# Designing a minibinder against a CheW-like domain

The target is a CheW-like domain-containing protein from Entotheonella, possibly represented here by a single domain. The binding site consists mostly of strands and loops, with a few helical residues, and mixes hydrophobic side chains with polar ones.

Target sequence: MLLLPQRDVRTLESVLDIHTGHPPARGVGWLSYDHQEWPVYGMDAALNPVSDVPASQRICTLLILAEGYFGLLCSDITTVQGSAVEFRPLPPAMAKPNTPLSALALFRDRVGLVSTTMALAAHFHVNVATLTIT

Starting minibinder, 74 residues: NNEKYVALDIKNLLAFGVIHDLREEGFEVLGSEVENLSKGKDEIPKSQTPLITVYYKKPGSSKIRTKTVYLIVQ

Backbone model:
């Protein structure tokens, strides 16, 4: 499980709505939202970007940046109250120099990994170019 | 902490560092299992709750090896 602040999520979309013909670098395709195309990314268990939508991942989570959005693929999504989470340092095996992960999260009988939208944007090299519209 | 979170299921993400290191060492990663924190708690001390078991081997070997990522609990 990957934990992100809920306020970072704009909406959930179906992977069936992703345009995969000319994917962005490190991404799987594009999603039309609010009259614009936004890049969509997925990753494997080693955090490596994938080039195709994995068969098990049916949900595209649209994440908020200061100047736009990007999508992140997953197979399921749930909500967790922060008061119900115990945060722990990453184990040494997970604390790689370029990791987008910041902590472990213990909640209910599950374990998750904590990240942020900005750390994921850096991980995928998402273009955060300034809007030119006046 | 009063903030709400979303938890995204990205299969086997918890083992990412172990899988990466094994592949860098030239091992073939066969798969992994995620353990429920409540599973086997009578058999596992609370200070060492297993998270994921990764199954791997050397190329050309039939010997399957395991590595488990543990959560260190104070």
């Amino acid at each position: 499980m990957l934990l992100l602040p809920q306020r970072d999520v704009r909406t959930l979309e179906s992977v069936l709505d992703i345009h995969t013909g000319h994917p962005p670098a490190r991404g799987v395709g594009w999603l039309s939202y609010d009259h614009q195309e936004w890049p969509v990314y997925g990753m494997d268990a080693a955090l490596n970007p994938v080039s195709d939508v994995p068969a098990s991942q049916r949900i595209c989570t649209l994440l908020i940046l200061a100047e736009g959005y990007f999508g992140l693929l997953c197979s399921d999504i749930t909500t967790v109250q922060g008061s119900a989470v115990e945060f722990r340092p990453l184990p040494p095996a997970m604390a790689k120099p370029n990791t987008p992960l910041s902590a472990l999260a213990l909640f209910r009988d599950r374990v998750g990994l904590v990240s942020t939208t900005m750390a994921l944007a850096a991980h995928f090299h998402v273009n955060v170019a300034t809007l030119t519209i006046t | 902490n009063n903030e709400k979170y979303v938890a995204l299921d990205i299969k086997n993400l918890l083992a990412f560092g172990v899988i990466h290191d094994l592949r860098e060492e030239g091992f073939e990663v066969l798969g992994s299992e995620v353990e429920n924190l409540s599973k086997g708690k009578d058999e596992i001390p609370k200070s060492q709750t297993p998270l994921i078991t990764v199954y791997y081997k050397k190329p050309g070997s039939s010997k399957i090896r395991t590595k488990t990522v543990y959560l260190i609990v104070q």

All structures and effects described here are computational, with a model's assessment of the interface deciding each outcome in place of an assay. Each trial alters the current lead, the best design so far, and is compared with it. Residues belong to the binder unless identified as the target's.

## Trial 1: G17→P and K41→D

With G17→P in the helix and K41→D in a loop, the design is predicted to bind better and becomes the current lead. The starting binder cannot be placed reliably, whereas P17 now rests against target A93 and M94. D41 makes no lasting contact, so proline is the likelier contributor, although neither substitution is tested alone.

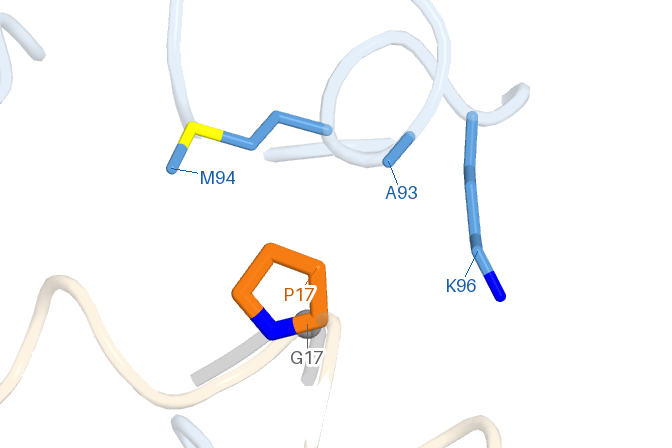
G17→P near target A93, M94 and K96, with the old side chain in gray, the new one in orange and target residues in blue. Here and below, any dashes link polar atoms that lie close in one sampled model; the text goes by what most predictions agree on, which may be fewer bonds.

## Trial 2: K11→P

The loop substitution K11→P underperforms in silico and is dropped. Lysine only grazes target A45, yet the proline variant has no dependable binding orientation. So small a contact hardly explains this; proline's backbone restriction may be unfavorable in this particular sequence background.

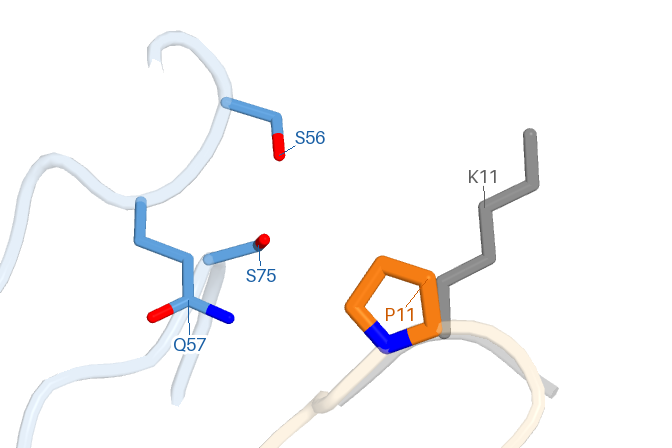
K11→P with target S56, Q57 and S75.

## Trial 3: H20→N, I44→P and T66→V

Together, H20→N, I44→P and T66→V are predicted to stabilize the complex, and all are kept. In the helix, H20 lies against target K96, while N20 instead hydrogen-bonds to the backbone of target A46, a natural role for an amide. Loop position 44 and strand position 66 make no persistent contact before or after. The hydrogen bond may help, but its share cannot be separated.

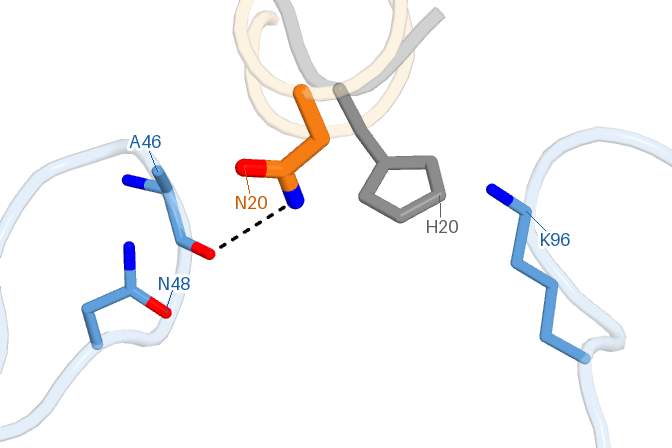
H20→N with target A46, N48 and K96.

## Trial 4: I19→V

After I19→V in the helix, the design is predicted to bind more weakly, so I19 stays. Isoleucine packs against target A45 and A46; valine, one carbon smaller, only just reaches the latter. Alanines project very little, so the binder probably has to supply the reach.

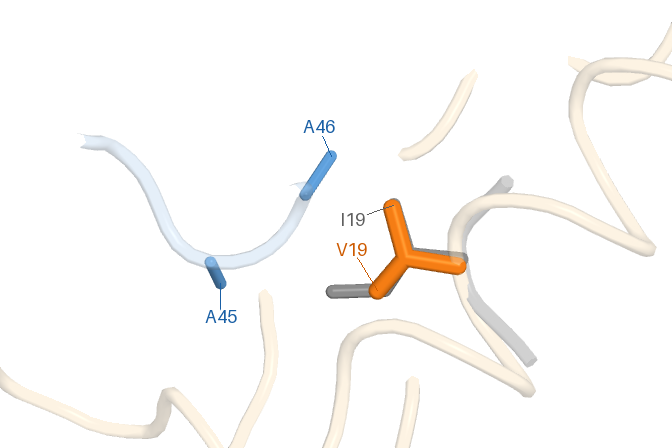
I19→V beside target A45 and A46.

## Trial 5: V6→Y, K11→M and F16→Y

The combination of V6→Y, K11→M and F16→Y is predicted to bind worse and is discarded. In the first strand, Y6 keeps the backbone hydrogen bond with target L4 but stops packing against it, while adding a hydrogen bond to target Q6. M11 settles against target D44 and A45. In the helix, Y16 loses phenylalanine's contact with target L113, perhaps because a hydroxyl suits that hydrophobic patch poorly. No single substitution can be blamed.

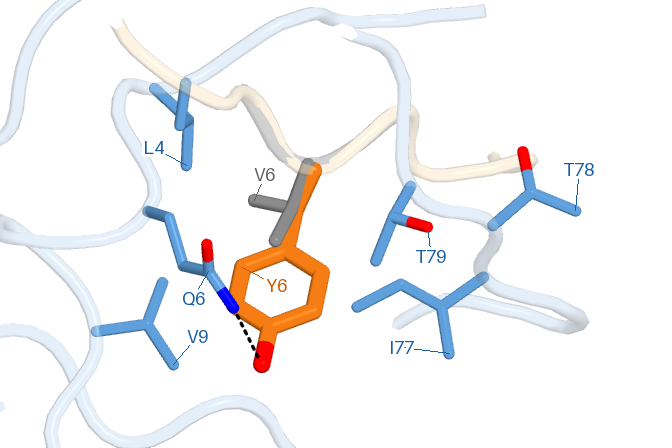
V6→Y among target L4, Q6, V9, I77 and T79.

## Trial 6: L8→I and I10→A

Pairing L8→I with I10→A is predicted to destabilize the complex severely, and neither is kept. In the current lead, strand residue L8 nestles among target L4, L72, C74 and I77, and loop residue I10 meets target L2, M43 and C74. The variant has no reliable placement. Alanine may leave a hydrophobic gap, though isoleucine's different branching at position 8 could contribute.

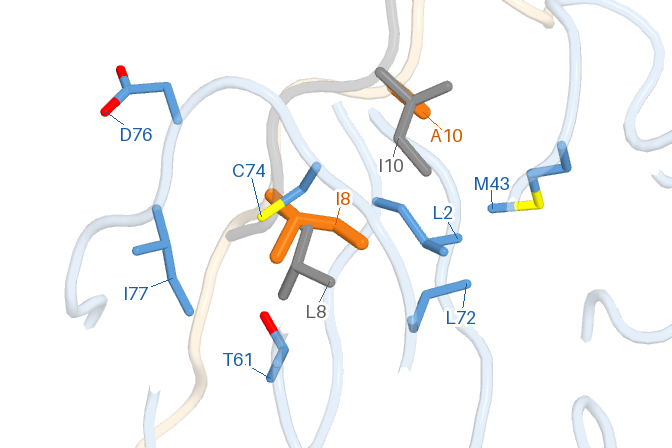
L8→I and I10→A with target L2, M43, L72, C74 and I77.

## Trial 7: K11→Y and F16→M

A design carrying K11→Y and F16→M underperforms in silico, leaving the current lead in place. Y11 reaches well beyond lysine's contact to cover target M43, D44, A45 and P54. M16 retains target A46, L47 and M94 but loses target L101 and L113. A slender methionine plausibly fills this patch less well than a phenyl ring, although the two effects are not separated.

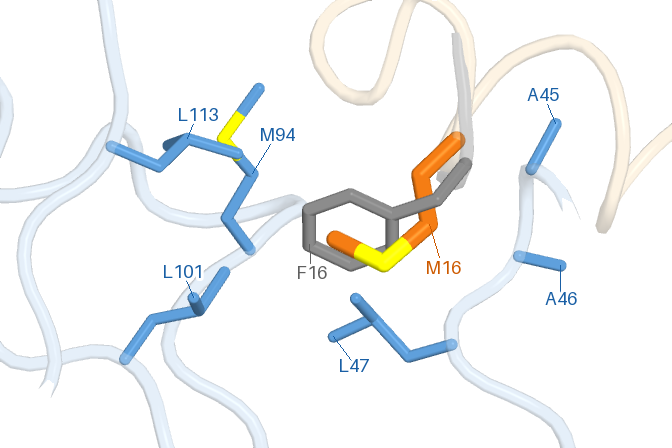
F16→M with target A46, L47, M94, L101 and L113.

## Trial 8: T68→R

With T68→R in the fourth strand, the binder is predicted to bind more tightly, and arginine is carried forward. Neither side chain has a consistent partner on the target, so the contacts do not explain the gain.

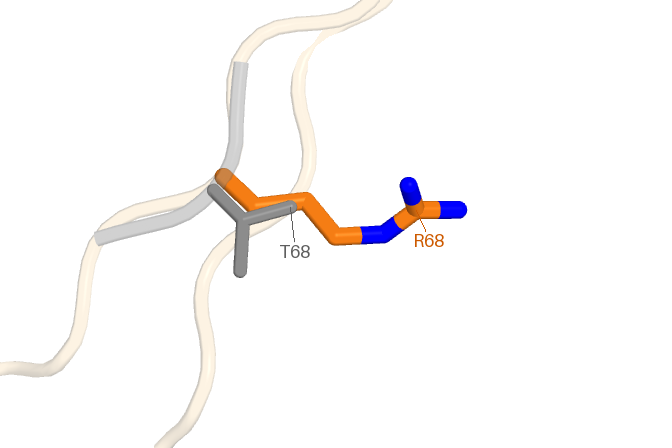
T68→R, with no target residue near enough to be drawn.

## Trial 9: L13→P, R23→Q and E24→A

The helix substitutions L13→P, R23→Q and E24→A give a design predicted to bind far worse, and are rejected. L13 packs against target L2, A45, L47 and L113, whereas P13 merely brushes target A45. Q23 gives up arginine's faint contacts, and A24 cannot form glutamate's salt bridge with target K96. F16 also loses its backbone hydrogen bond with target A45, suggesting that proline distorts this part of the helix, though all three substitutions may matter.

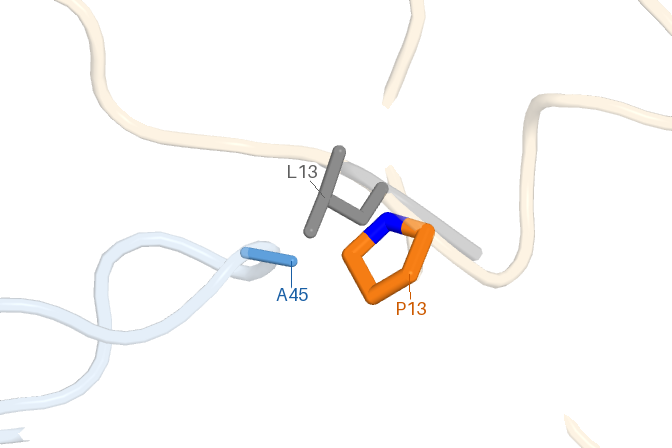
L13→P near target A45, with the old binder laid onto the new pose.

## Trial 10: L8→I and D9→S

In the first strand, L8→I and D9→S leave predicted binding about the same and are not adopted. I8 trades packing against target L4 for target L2. S9 preserves the backbone hydrogen bonds with target S75 and D76, while losing aspartate's side-chain bond to the former. Since isoleucine is tolerated here, I10→A becomes the likelier cause of the loss in trial 6.

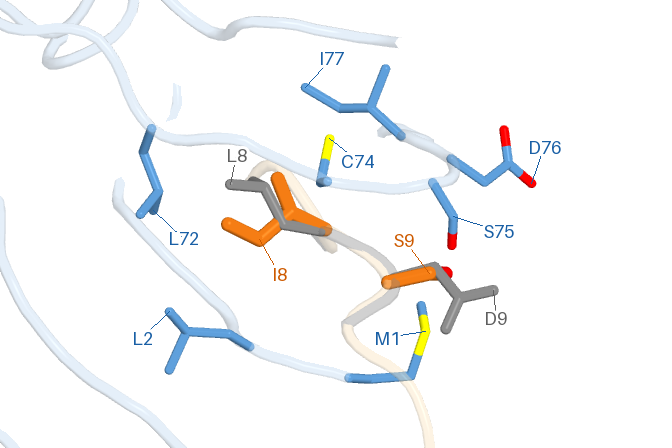
L8→I and D9→S with target L2, L72, C74, S75, D76 and I77.

## Trial 11: P50→V

P50→V, in the third strand, outperforms in silico and joins the current lead. Both side chains lie against target V111, but now Q48 does too, and N36 hydrogen-bonds to the backbone of target D109. Valine favors strand geometry and restores a backbone NH, which may help position these other residues.

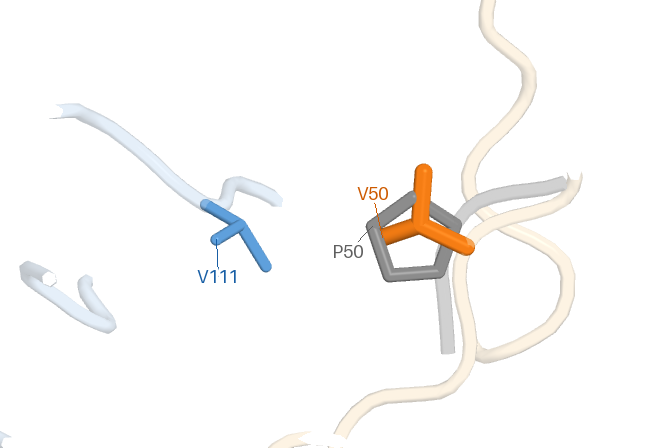
P50→V beside target V111.

## Trial 12: P17→G, N20→Q and E43→P

Predicted binding is essentially unchanged by P17→G, N20→Q and E43→P, so the current lead stands. G17 only skims target A93 and K96, giving up proline's packing. Q20 hydrogen-bonds to the backbone of target A46, which N20 by now scarcely reaches, and loop position 43 remains without a steady partner. Gains may offset losses; either way, P17 is dispensable in this combination.

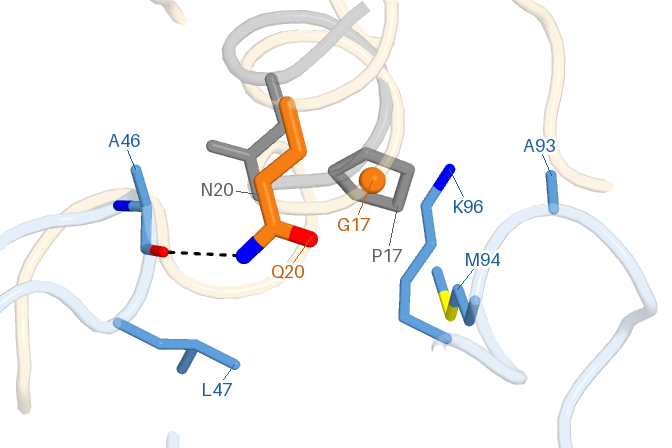
N20→Q and P17→G with target A46, L47, A93, M94 and K96.

## Trial 13: K11→P and G40→D

The loop substitutions K11→P and G40→D are predicted to stabilize the complex, and both are retained. Like lysine, P11 touches the target only lightly, and D40 loses glycine's glancing contact with target D109. Elsewhere, P44 gains packing against target A84 and V85. Contacts at the substituted positions offer little explanation. Because K11→P alone underperforms in trial 2, the difference presumably lies in G40→D or the substitutions accepted in between.

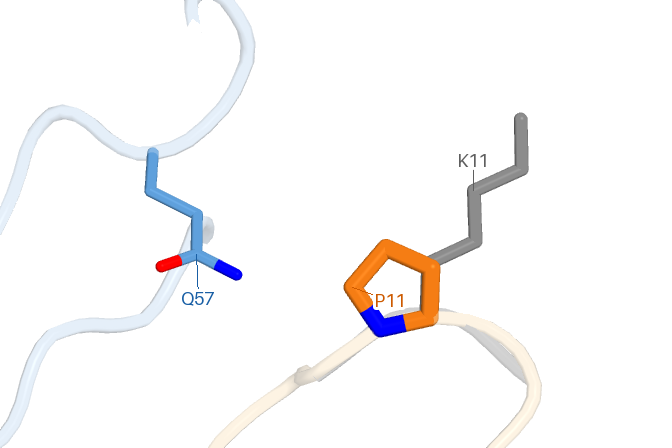
K11→P near target Q57.

## Trial 14: Q48→I

Q48→I, in the third strand, performs on a par with the current lead in silico and is set aside. Isoleucine keeps the packing against target L106, R110 and V111 but loses contact with target D109 and the hydrogen bond to the backbone of target R108. N36 regains a hydrogen bond to target D109, which may compensate.

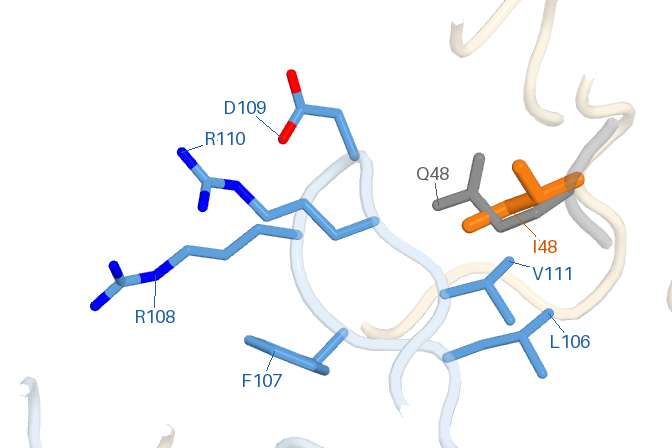
Q48→I with target L106, R108, D109, R110 and V111.

## Trial 15: K4→Q and A7→I

Introducing K4→Q and A7→I into the first strand makes little difference to predicted binding, and neither is kept. Q4 reproduces lysine's contacts with target Q6 and Q81. I7 adds target M1 and V80 to alanine's partners, target L3 and F107. Both positions keep their backbone hydrogen bonds, which may matter more here than extra bulk.

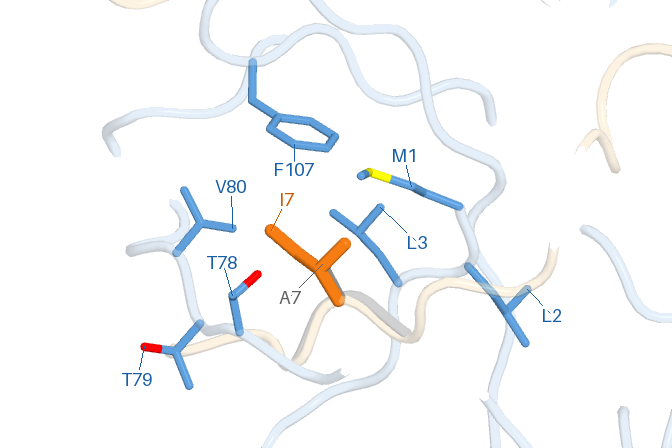
A7→I among target M1, L3, T78, V80 and F107.

## Trial 16: L8→V and S38→K

With L8→V and S38→K, the design is predicted to bind about as well as the current lead, which remains. V8 holds the backbone bond with target L2 and packs against target C74 and I77, but no longer against target L4 or L72. I10 picks up target L72, perhaps cushioning the loss. In its loop, K38 forfeits only a marginal contact with target D109.

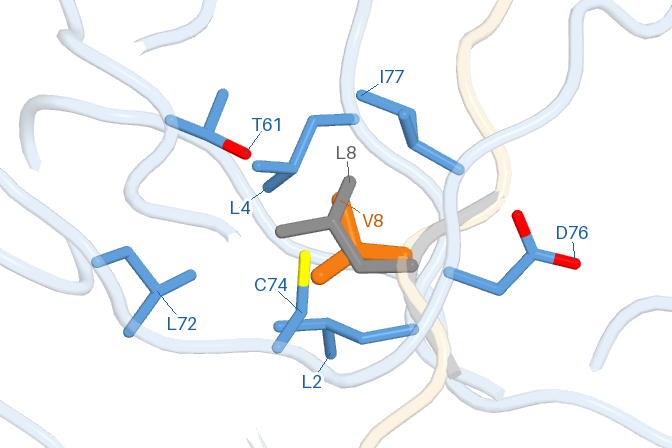
L8→V with target L2, L4, L72, C74 and I77.

## Trial 17: I10→V

The loop variant I10→V is predicted to bind far more weakly and is rejected. Isoleucine spans target L2 and C74, while valine reaches only the cysteine. Farther away, A7 loses target F107 and F16 loses its backbone bond with target A45. One missing carbon thus appears to unsettle both strand and helix, consistent with the suspected role of I10→A in trial 6.

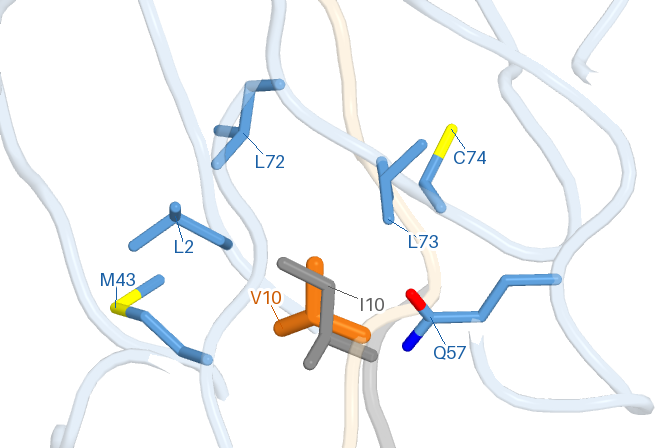
I10→V with target L2, M43, L72 and C74.

## Trial 18: D9→P

In the first strand, D9→P is predicted to destabilize the complex, so D9 stays. Proline still packs against target M1 and D76, but the backbone hydrogen bonds with target S75 and D76 disappear. Serine keeps those bonds in trial 10 with no evident cost, which points to proline's missing NH and constrained backbone as the cause.

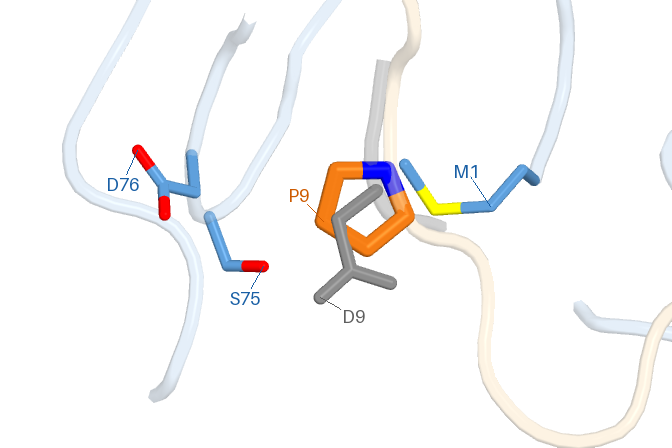
D9→P with target M1, S75 and D76.

## The final design

The best design is that of trial 13, which is predicted to bind far better than the start and has a confidently modelled interface. It carries K11→P, G17→P, H20→N, G40→D, K41→D, I44→P, P50→V, T66→V and T68→R.

Final sequence: NNEKYVALDIPNLLAFPVINDLREEGFEVLGSEVENLSKDDDEPPKSQTVLITVYYKKPGSSKIRVKRVYLIVQ

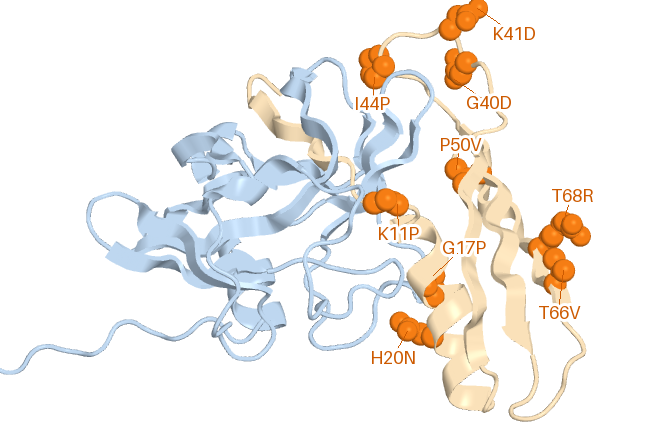
The final complex, with the target in pale blue, the binder in pale orange and side chains that differ from the start as orange spheres.

## What this target wants from a binder

The predictions favor a strand at positions 4 to 9 whose backbone pairs with target L2, L4 and Q6 on one side and target S75, D76, T78 and V80 on the other. Side chains have some latitude here: position 7 accepts alanine or isoleucine, position 8 leucine, isoleucine or valine, and position 9 aspartate or serine.

Hydrophobic fit looks stricter beyond the strand. Isoleucine is preferred to valine at position 19, over target A45 and A46, and above all at position 10, against target L2 and C74. Combined substitutions suggest, less directly, keeping L13 against target L47, F16 in the patch around target M94, L101 and L113, and an acidic residue at 24 opposite target K96.

A further surface around target L106 and V111 receives Q48, V50 and V73. Valine is favored over proline at 50, while glutamine and isoleucine serve comparably at 48.

The predictions argue against shortening I10 or I19, against proline at position 9 and probably at 13, and, more tentatively, against tyrosine or methionine at 16. Extra contacts from larger side chains do not reliably improve predicted binding, so backbone pairing and the existing hydrophobic anchors come first.